Mutating a nanobody against a PIN-family toxin

The target was a putative PIN-family toxin component of a toxin-antitoxin system from Persicitalea jodogahamensis, possibly one domain of the full protein. The site was mostly helical, with an adjoining strand and a loop near the C-terminus. The binder was a nanobody of 113 residues.

Target sequence: MVIILDTNVLLSALFFKSGLSAAVLNYAILGNEPITSEWLLTEFHTKLNSPAFRKKNRNYHFDEETISRITDFTRHAFKLLTPDNPLPTLCRDPDDNNVLQLAEYGQAHYLITGDKDLLILKNFGSCQIVSPRSFAQLVGIIQ

Starting nanobody: QVQLQESGGGLVQAGGSLRLSCAASGNTSSIFAMGWYRQAPGKEREFVAAINFLDITFYADSVKGRFTISRDNAKNTVYLQMNSLKPEDTAVYYCASGSRRYWGQGTQVTVSS

Here is the predicted structure of the unmutated complex.
């Protein structure tokens, strides 16, 4: 399956080791095709390196080796696409519309997000928009 | 390219245990997760367990508390310790790494009642 993880799901997966997002990430990178864009990668790395994020999550290890391994992961485990289709206008937040652009361009089967503005759409074309919990139930990770 | 070699399958009585191994070779520097899927006759291949490059593990609900995934310090081999085996665990178990191209040949696990 072609899968998009939004920035907050990916951050949660990498830093809440026993969390549901971590299970979803493991599933997505094992036997599936996770996709991204330069815009989404930039958003992820900006948030990862922000003082606010690091302070809020200080119970996690943030040494240079771990950050380097995460950077290597995000650059190599995802198929990087460069969307050139029109930007959708369905969401108030322009950042959410960039994720929908990727979903359309990449013919994603799933967009996995906790963002309510995306979740209320339920789908975008053939792409299903689901929470980490709903996705985990769908693929049999949880009941 | 990555090559995966499973071992440790076999026939076991219900309530018994098996330990599966999967050794990776080749371009292992780009392996970010390894795990196990299984396929019973006439059924779709289903997820069993995974471990990633940060040692984060996850299990299908059907195997939680009975199966344990781990890897060695070299990070090129993963293990699946299967305890309290049931007849419904009978399947071919496949080791997997990365996106859809890297599957082992499978190892048969048969649990007799």
């Amino acid at each position: 399956m072609v899968i998009i993880l939004d920035t907050n799901v990916l951050l949660s997966a990498l830093f809440f080791k026993s969390g549901l997002s971590a299970a979803v990430l493991n599933y997505a990178i094992l036997g599936n095709e996770p996709i991204t864009s330069e815009w989404l990668l930039t958003e992820f790395h900006t948030k990862l390196n922000s003082p606010a994020f690091r302070k809020k999550n200080r119970n996690y290890h943030f040494d240079e080796e771990t950050i380097s391994r995460i950077t290597d992961f995000t650059r190599h485990a995802f198929k990087l696409l460069t969307p050139d289709n029109p930007l959708p206008t369905l969401c108030r937040d322009p950042d959410d519309n960039n994720v929908l652009q990727l979903a359309e361009y990449g013919q994603a089967h799933y967009l996995i997000t906790g963002d309510k503005d995306l979740l209320i759409l339920k789908n975008f074309g053939s792409c299903q928009i689901v929470s980490p919990r709903s996705f985990a139930q769908l693929v049999g990770i949880i009941q | 390219q990555v090559q995966l070699q499973e071992s440790g399958g076999g026939l076991v009585q219900a309530g018994g245990s098996l330990r599966l191994s999967c050794a990776a070779s080749g371009n292992t520097s780009s392996i970010f997760a390894m795990g196990w899927y299984r396929q019973a006759p006439g059924k779709e291949r289903e997820f069993v367990a995974a471990i990633n490059f940060l040692d984060i593990t996850f299990y299908a609900d059907s195997v939680k508390g009975r199966f344990t995934i781990s890897r060695d310090n070299a990070k090129n081999t993963v293990y699946l310790q299967m305890n309290s085996l049931k007849p419904e665990d009978t399947a071919v178990y496949y080791c997997a790494s990365g996106s859809r191209r890297y599957w082992g040949q499978g190892t048969q696990v048969t649990v007799s009642s």

All structures and effects described here came from computation, and none from experiment. Numbering runs sequentially along each chain and follows no antibody scheme.

At the start, the binder's A33, Y37 and A96 gathered around the target's I29 and L30, while CDR2 met the target's N26 and the helix bearing R69, I70 and F73. The binder's framework reached the target's Y27 and I141. Each variant was compared with the parent sequence, the best design up to that point.

1. In the variant with S to I at position 97, the bond with the target was predicted to be about as strong as in the parent sequence. This CDR3 serine only grazed the target's L30, and isoleucine did no more. Elsewhere the binder gained some packing and lost two backbone hydrogen bonds. The extra hydrophobic bulk apparently found little to touch, and the mutation was not kept.

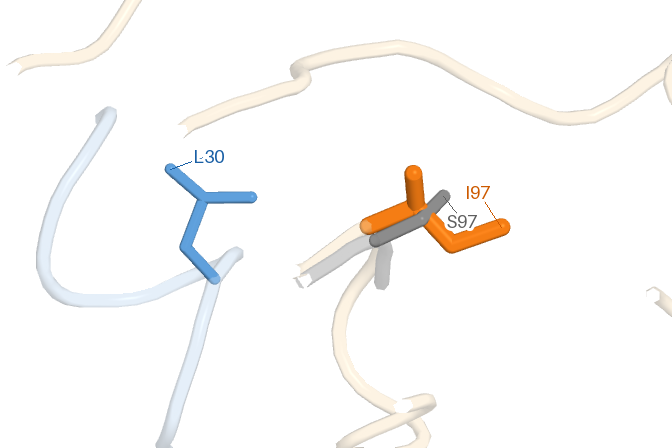
S to I at position 97 beside the target's L30, with the old side chain gray, the new one orange and target residues blue. Dashes in these pictures mark polar contacts in a single prediction; some don't hold up in repeat predictions, and the text doesn't count them.

2. Changing G to E at position 35 rendered the binder far less sticky in the prediction. The CDR1 glycine had lain lightly against the target's L30, and with glutamate no reliable binding arrangement emerged. A long, charged side chain plausibly had neither room nor a partner beside that leucine. The parent sequence stayed.

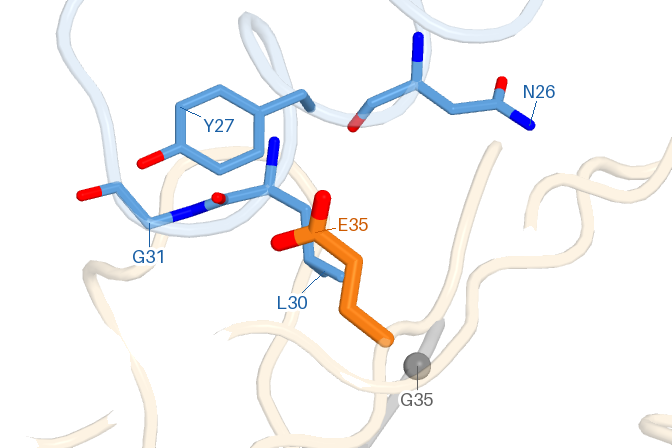
G to E at position 35, laid onto the parent's pose, with the target's N26, Y27, L30 and G31.

3. The predicted outcome of S to R at position 99 for engagement of the target was essentially no change. Serine in CDR3 had brushed the target's I29, G31 and N32. Arginine packed against the target's P34 and made a backbone hydrogen bond with N32, while the binder's R101 engaged the target's G31. These added contacts brought no clear benefit, and the mutation was set aside.

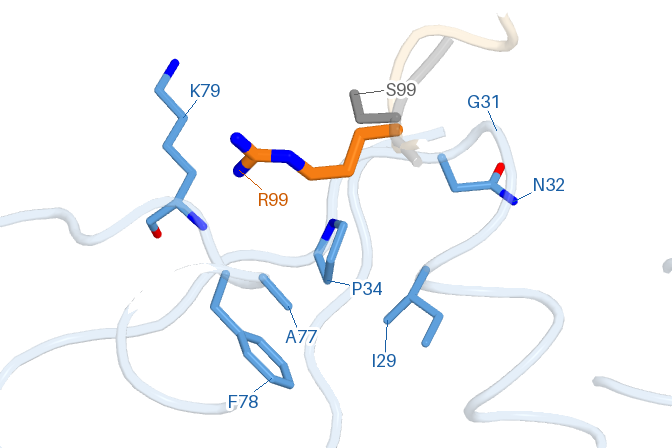
S to R at position 99, with target residues including N32, P34 and A77.

4. With I to L at position 56, the modelled bond was about as strong as before. Both CDR2 side chains rested on the target's K17, as might be expected of two isomers. The backbone hydrogen bond from this position to the target's N26 disappeared, while the binder's S99 gained contacts with the target's I29, P34 and A77. The changes may have cancelled, and isoleucine remained.

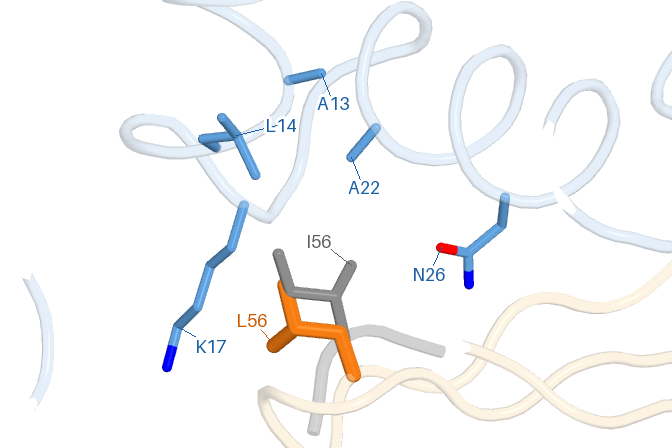
I to L at position 56, with the target's L14, K17, A22 and N26.

5. Changing F to G at position 58 made the binder stickier in the prediction. The CDR2 phenylalanine had packed against the target's A23 and I141, whereas glycine only skimmed A23 and N26. However, the binder's L54 now reached the target's I70, I56 reached the target's L14, and R101 reached the target's G31. Removing the ring may have let the rest of the binder settle more closely. This variant became the parent sequence.

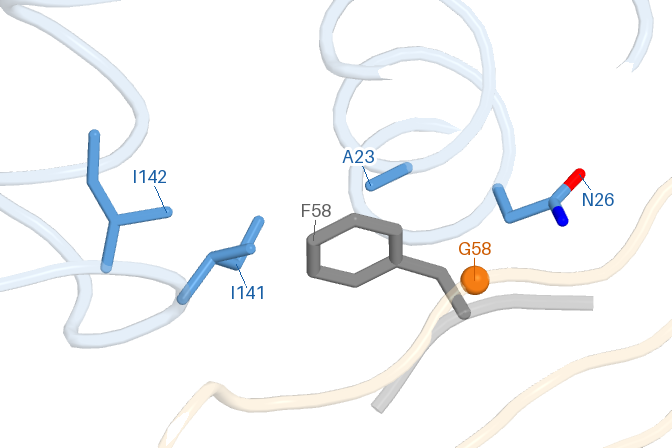
F to G at position 58, with the target's A23, N26, I141 and I142.

6. The predicted outcome of T to P at position 57, together with S to R at position 99, was a large improvement. Proline, like the threonine before it, touched the target's A22 and N26 only lightly. Arginine traded serine's packing on the target's A77 for glancing contacts around G31 and along H76 to K79.

CDR2 also rearranged. The backbone of the binder's A50 bonded to the target's N26, N52 packed against the target's F73, and L54 took over the target's R69 from F53. Proline restricts the backbone and may have favored this arrangement, but it was never tested alone, and the arginine had been neutral in an earlier parent. Both mutations were carried forward.

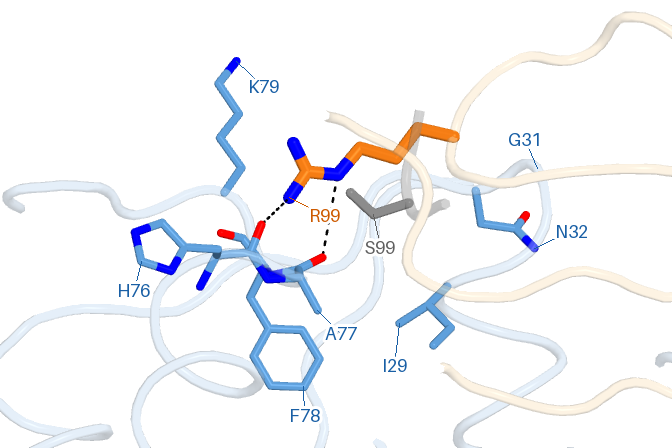
S to R at position 99, with the target's I29, G31, N32 and H76 to K79.

7. In the variant with R to L at position 99 and R to L at position 101, the predicted bond was weaker. Both arginines had made only light contact, whereas the binder's L99 packed against the target's P34 and A77, and L101 against the target's L30 and G31. Meanwhile the binder's N52 and L54 both lost the target's F73. The new hydrophobic contacts in CDR3 may have come at the expense of CDR2, and neither mutation was kept.

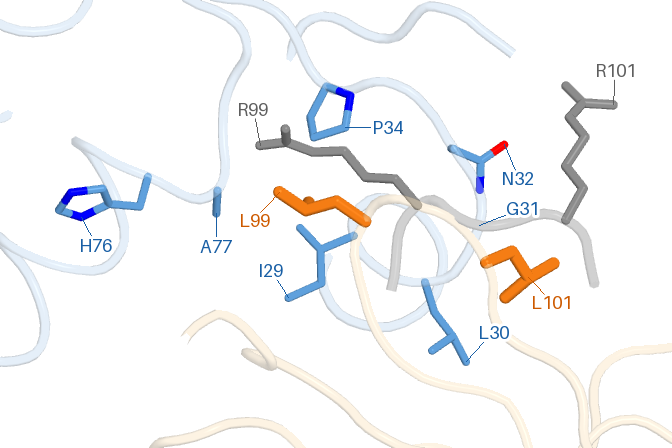
R to L at positions 99 and 101, with target residues including L30, G31, P34 and A77.

8. Changing L to V at position 54 and R to S at position 99 left the binder far less sticky in the model. Leucine had packed against the target's R69, I70 and F73, but the shorter valine merely brushed L14 and R69. Serine kept no consistent contact with the target. Lost reach at both positions was a plausible cause, though their shares could not be separated. The parent sequence stayed.

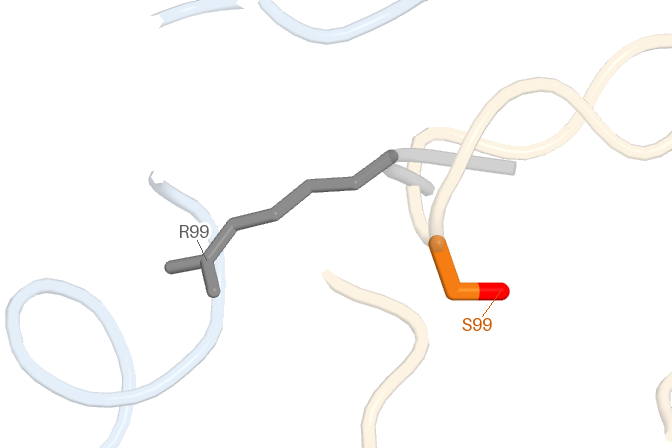
R to S at position 99, with the old binder laid onto the new pose and no target residue close enough to draw.

9. The predicted outcome of F to K at position 32, with R to N at position 99, was little or no change. The CDR1 phenylalanine had rested on the target's F73, H76 and A77. Lysine kept the latter two and formed a salt bridge with the target's D72, while asparagine only grazed the target's L30. A positive charge seemed tolerable beside that aspartate, but the pair offered no net gain and was dropped.

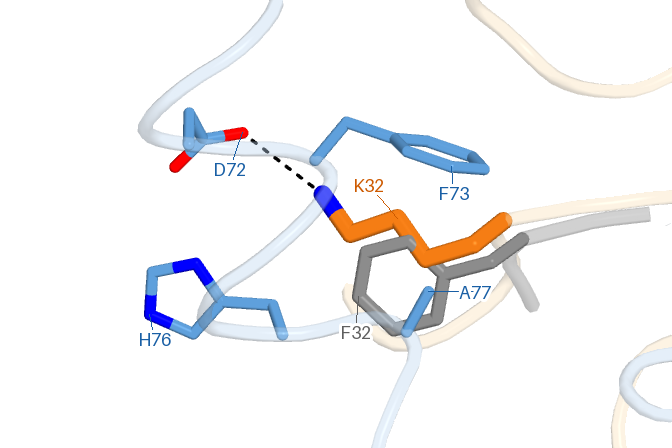
F to K at position 32, with the target's D72, F73, H76 and A77.

10. With G to A at position 35 and G to R at position 58, the computed bond was far weaker. Alanine, like glycine, hardly touched the target's L30, and arginine packed against the target's A23. In the binder's framework, Y37 lost its packing on the target's L30, and F47 lost the target's Y27 and I141. Added bulk at either position may have pushed the framework away. Both glycines were retained.

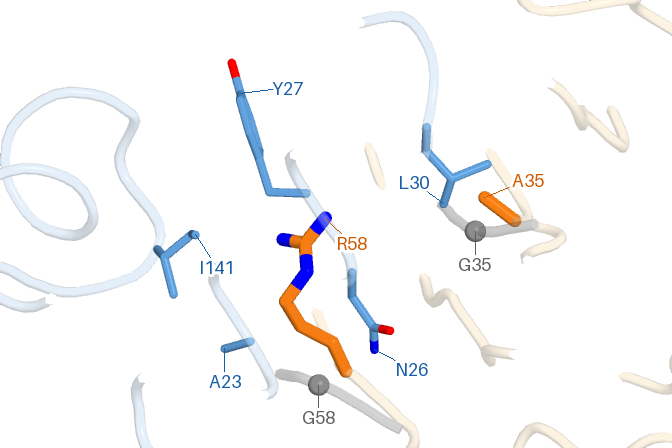
G to R at position 58 and G to A at position 35, with the target's A23, N26, Y27, L30 and I141.

11. On its own, R to N at position 99 rendered the binder less sticky in the prediction. Asparagine replaced arginine's diffuse contacts with hydrogen bonds to the backbone of the target's I29 and A77. Yet the binder's N52 and L54 let go of the target's F73, as in variant 7, suggesting that position 99 influenced how CDR2 sat. The result also hinted that the lysine in variant 9 had offset a cost of this asparagine. Arginine stayed.

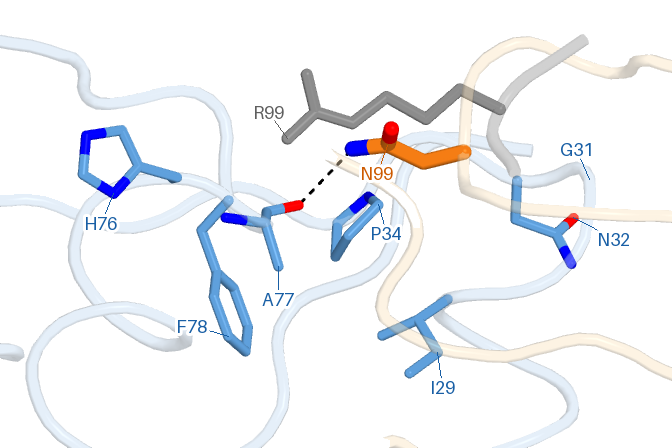
R to N at position 99, with target residues including I29, A77 and F78.

12. The predicted outcome of A to L at position 50 was a large loss. This CDR2 alanine had hydrogen-bonded through its backbone to the target's N26. Leucine packed against the target's N26 and L30 but gave up that bond, and the binder's L54 came away from the target's R69 and I70. The larger side chain probably acted as a wedge, and it was not kept.

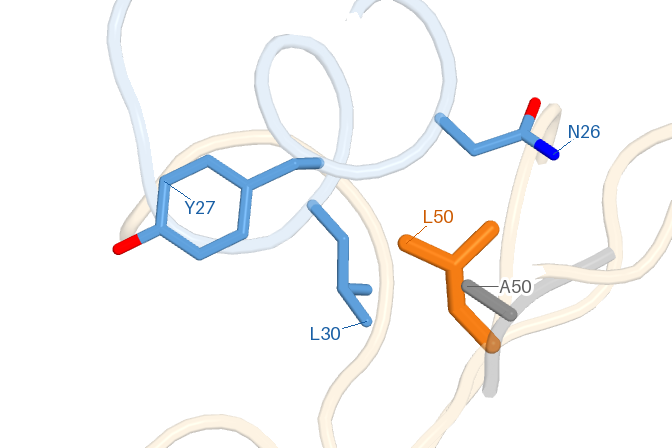
A to L at position 50, with the target's N26, Y27 and L30.

13. In the variant with I to F at position 56, the bond was predicted to be weaker. Phenylalanine preserved isoleucine's packing on the target's L14 and K17 and its backbone hydrogen bond to the target's N26, and it also reached F15 and F16 on the target. The contacts did not explain the loss. The parent sequence kept its isoleucine.

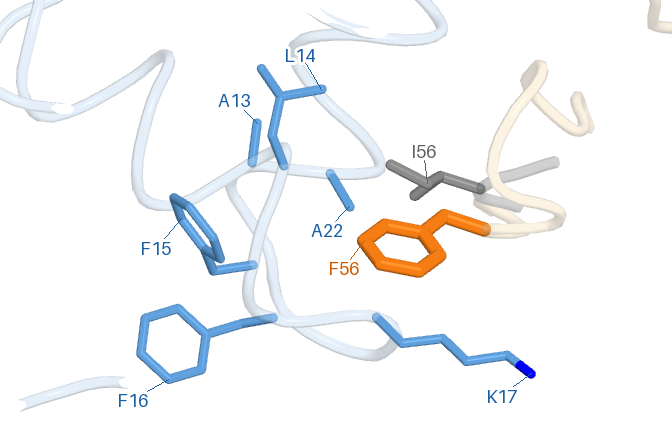
I to F at position 56, with the target's A13 to K17 and A22.

14. Changing G to N at position 35 and R to F at position 99 made the binder far less sticky in the model. The light contacts of both original residues gave way to a complex with no dependable pose. Either mutation could have been responsible, although every variant that enlarged the binder's G35 had fared very poorly, consistent with a lack of room beside the target's L30. Neither was kept.

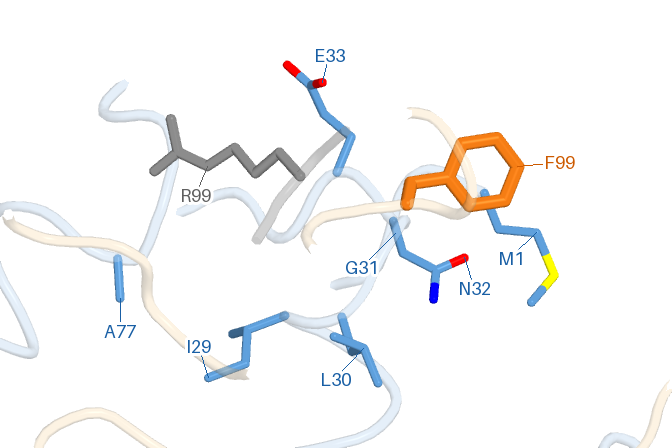
R to F at position 99, laid onto the parent's pose, with target residues including I29, G31, N32 and A77.

15. The predicted outcome of L to D at position 54 was a large loss. Aspartate formed salt bridges with the target's K17 and R69 but surrendered leucine's packing on R69, I70 and F73. Charge pairs near solvent often gain little, and these apparently could not replace the hydrophobic contact. Together with the valine in variant 8, this suggested a need for a nonpolar side chain with enough reach. Leucine remained.

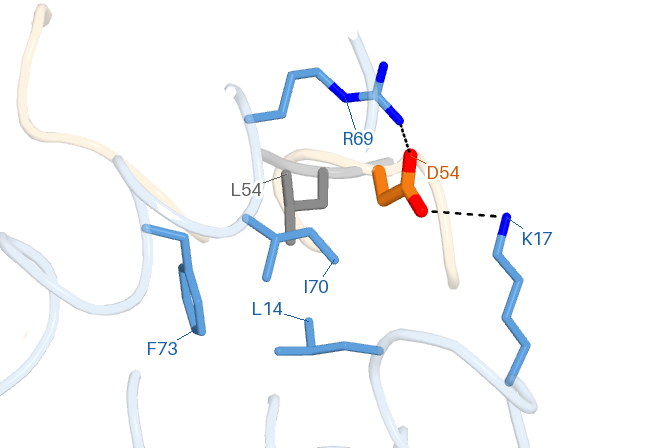
L to D at position 54, with the target's L14, K17, R69, I70 and F73.

16. With F to T at position 53 and R to G at position 100, the predicted bond was stronger than in the parent sequence. Threonine kept the backbone hydrogen bond to the target's R69, which evidently needed no aromatic ring. The CDR3 arginine had made no lasting contact, and glycine lightly touched the target's I29 and L30, while the binder's G98 lost its backbone bond with the target's G31. Shedding two large, underused side chains may have eased the fit, though neither mutation was tested alone. Both were carried forward.

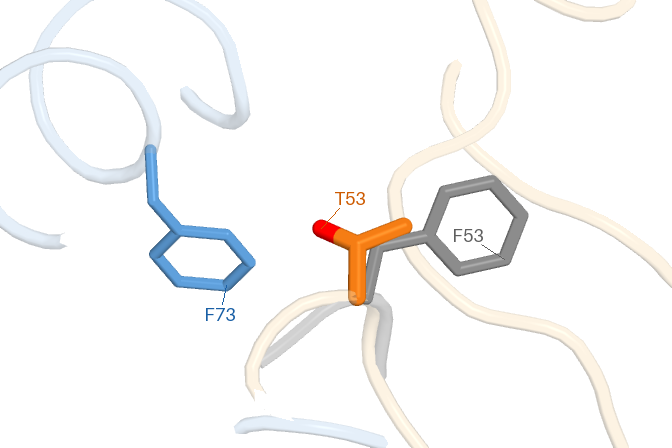
F to T at position 53, with the target's F73.

Variant 16 was the best design overall, with a confidently modelled interface and predicted binding far better than at the start. It carried F to T at position 53, T to P at 57, F to G at 58, S to R at 99 and R to G at 100.

Final nanobody: QVQLQESGGGLVQAGGSLRLSCAASGNTSSIFAMGWYRQAPGKEREFVAAINTLDIPGYADSVKGRFTISRDNAKNTVYLQMNSLKPEDTAVYYCASGRGRYWGQGTQVTVSS

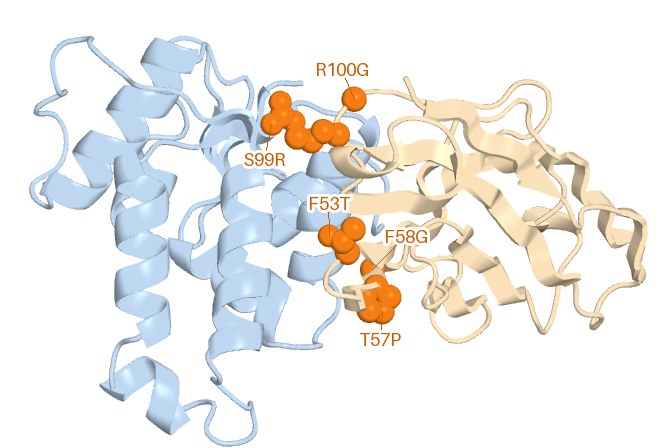
The final complex, with the target pale blue, the binder pale orange and the side chains that differ from the start as orange spheres.

The predictions favored a binder that covered the target's hydrophobic patches and hydrogen-bonded to its N26. The binder's L54 supplied a long nonpolar side chain against the target's R69, I70 and F73, with F32 alongside on the target's F73, H76 and A77. The binder's A33, Y37, F47 and A96 together covered the target's Y27, I29, L30 and I141, and its A50, N52 and I56 bonded to the target's N26. In the final model, the binder's D55 paired with the target's R69, and its R99 lay along the target's A77 to K79.

Around these contacts, the predictions favored small residues in the binder: glycine at 35 and 58, and alanine at 50. Proline at 57, threonine at 53 and glycine at 100 were each favored only as part of a pair. The changes to avoid were added bulk at 35, 50 or 58, an aromatic ring at 56, and a shorter or charged residue at 54. Replacing arginine at 99, once it was in place, never helped. Extra contacts at a mutated position were a poor guide to predicted binding, and often coincided with lost packing elsewhere.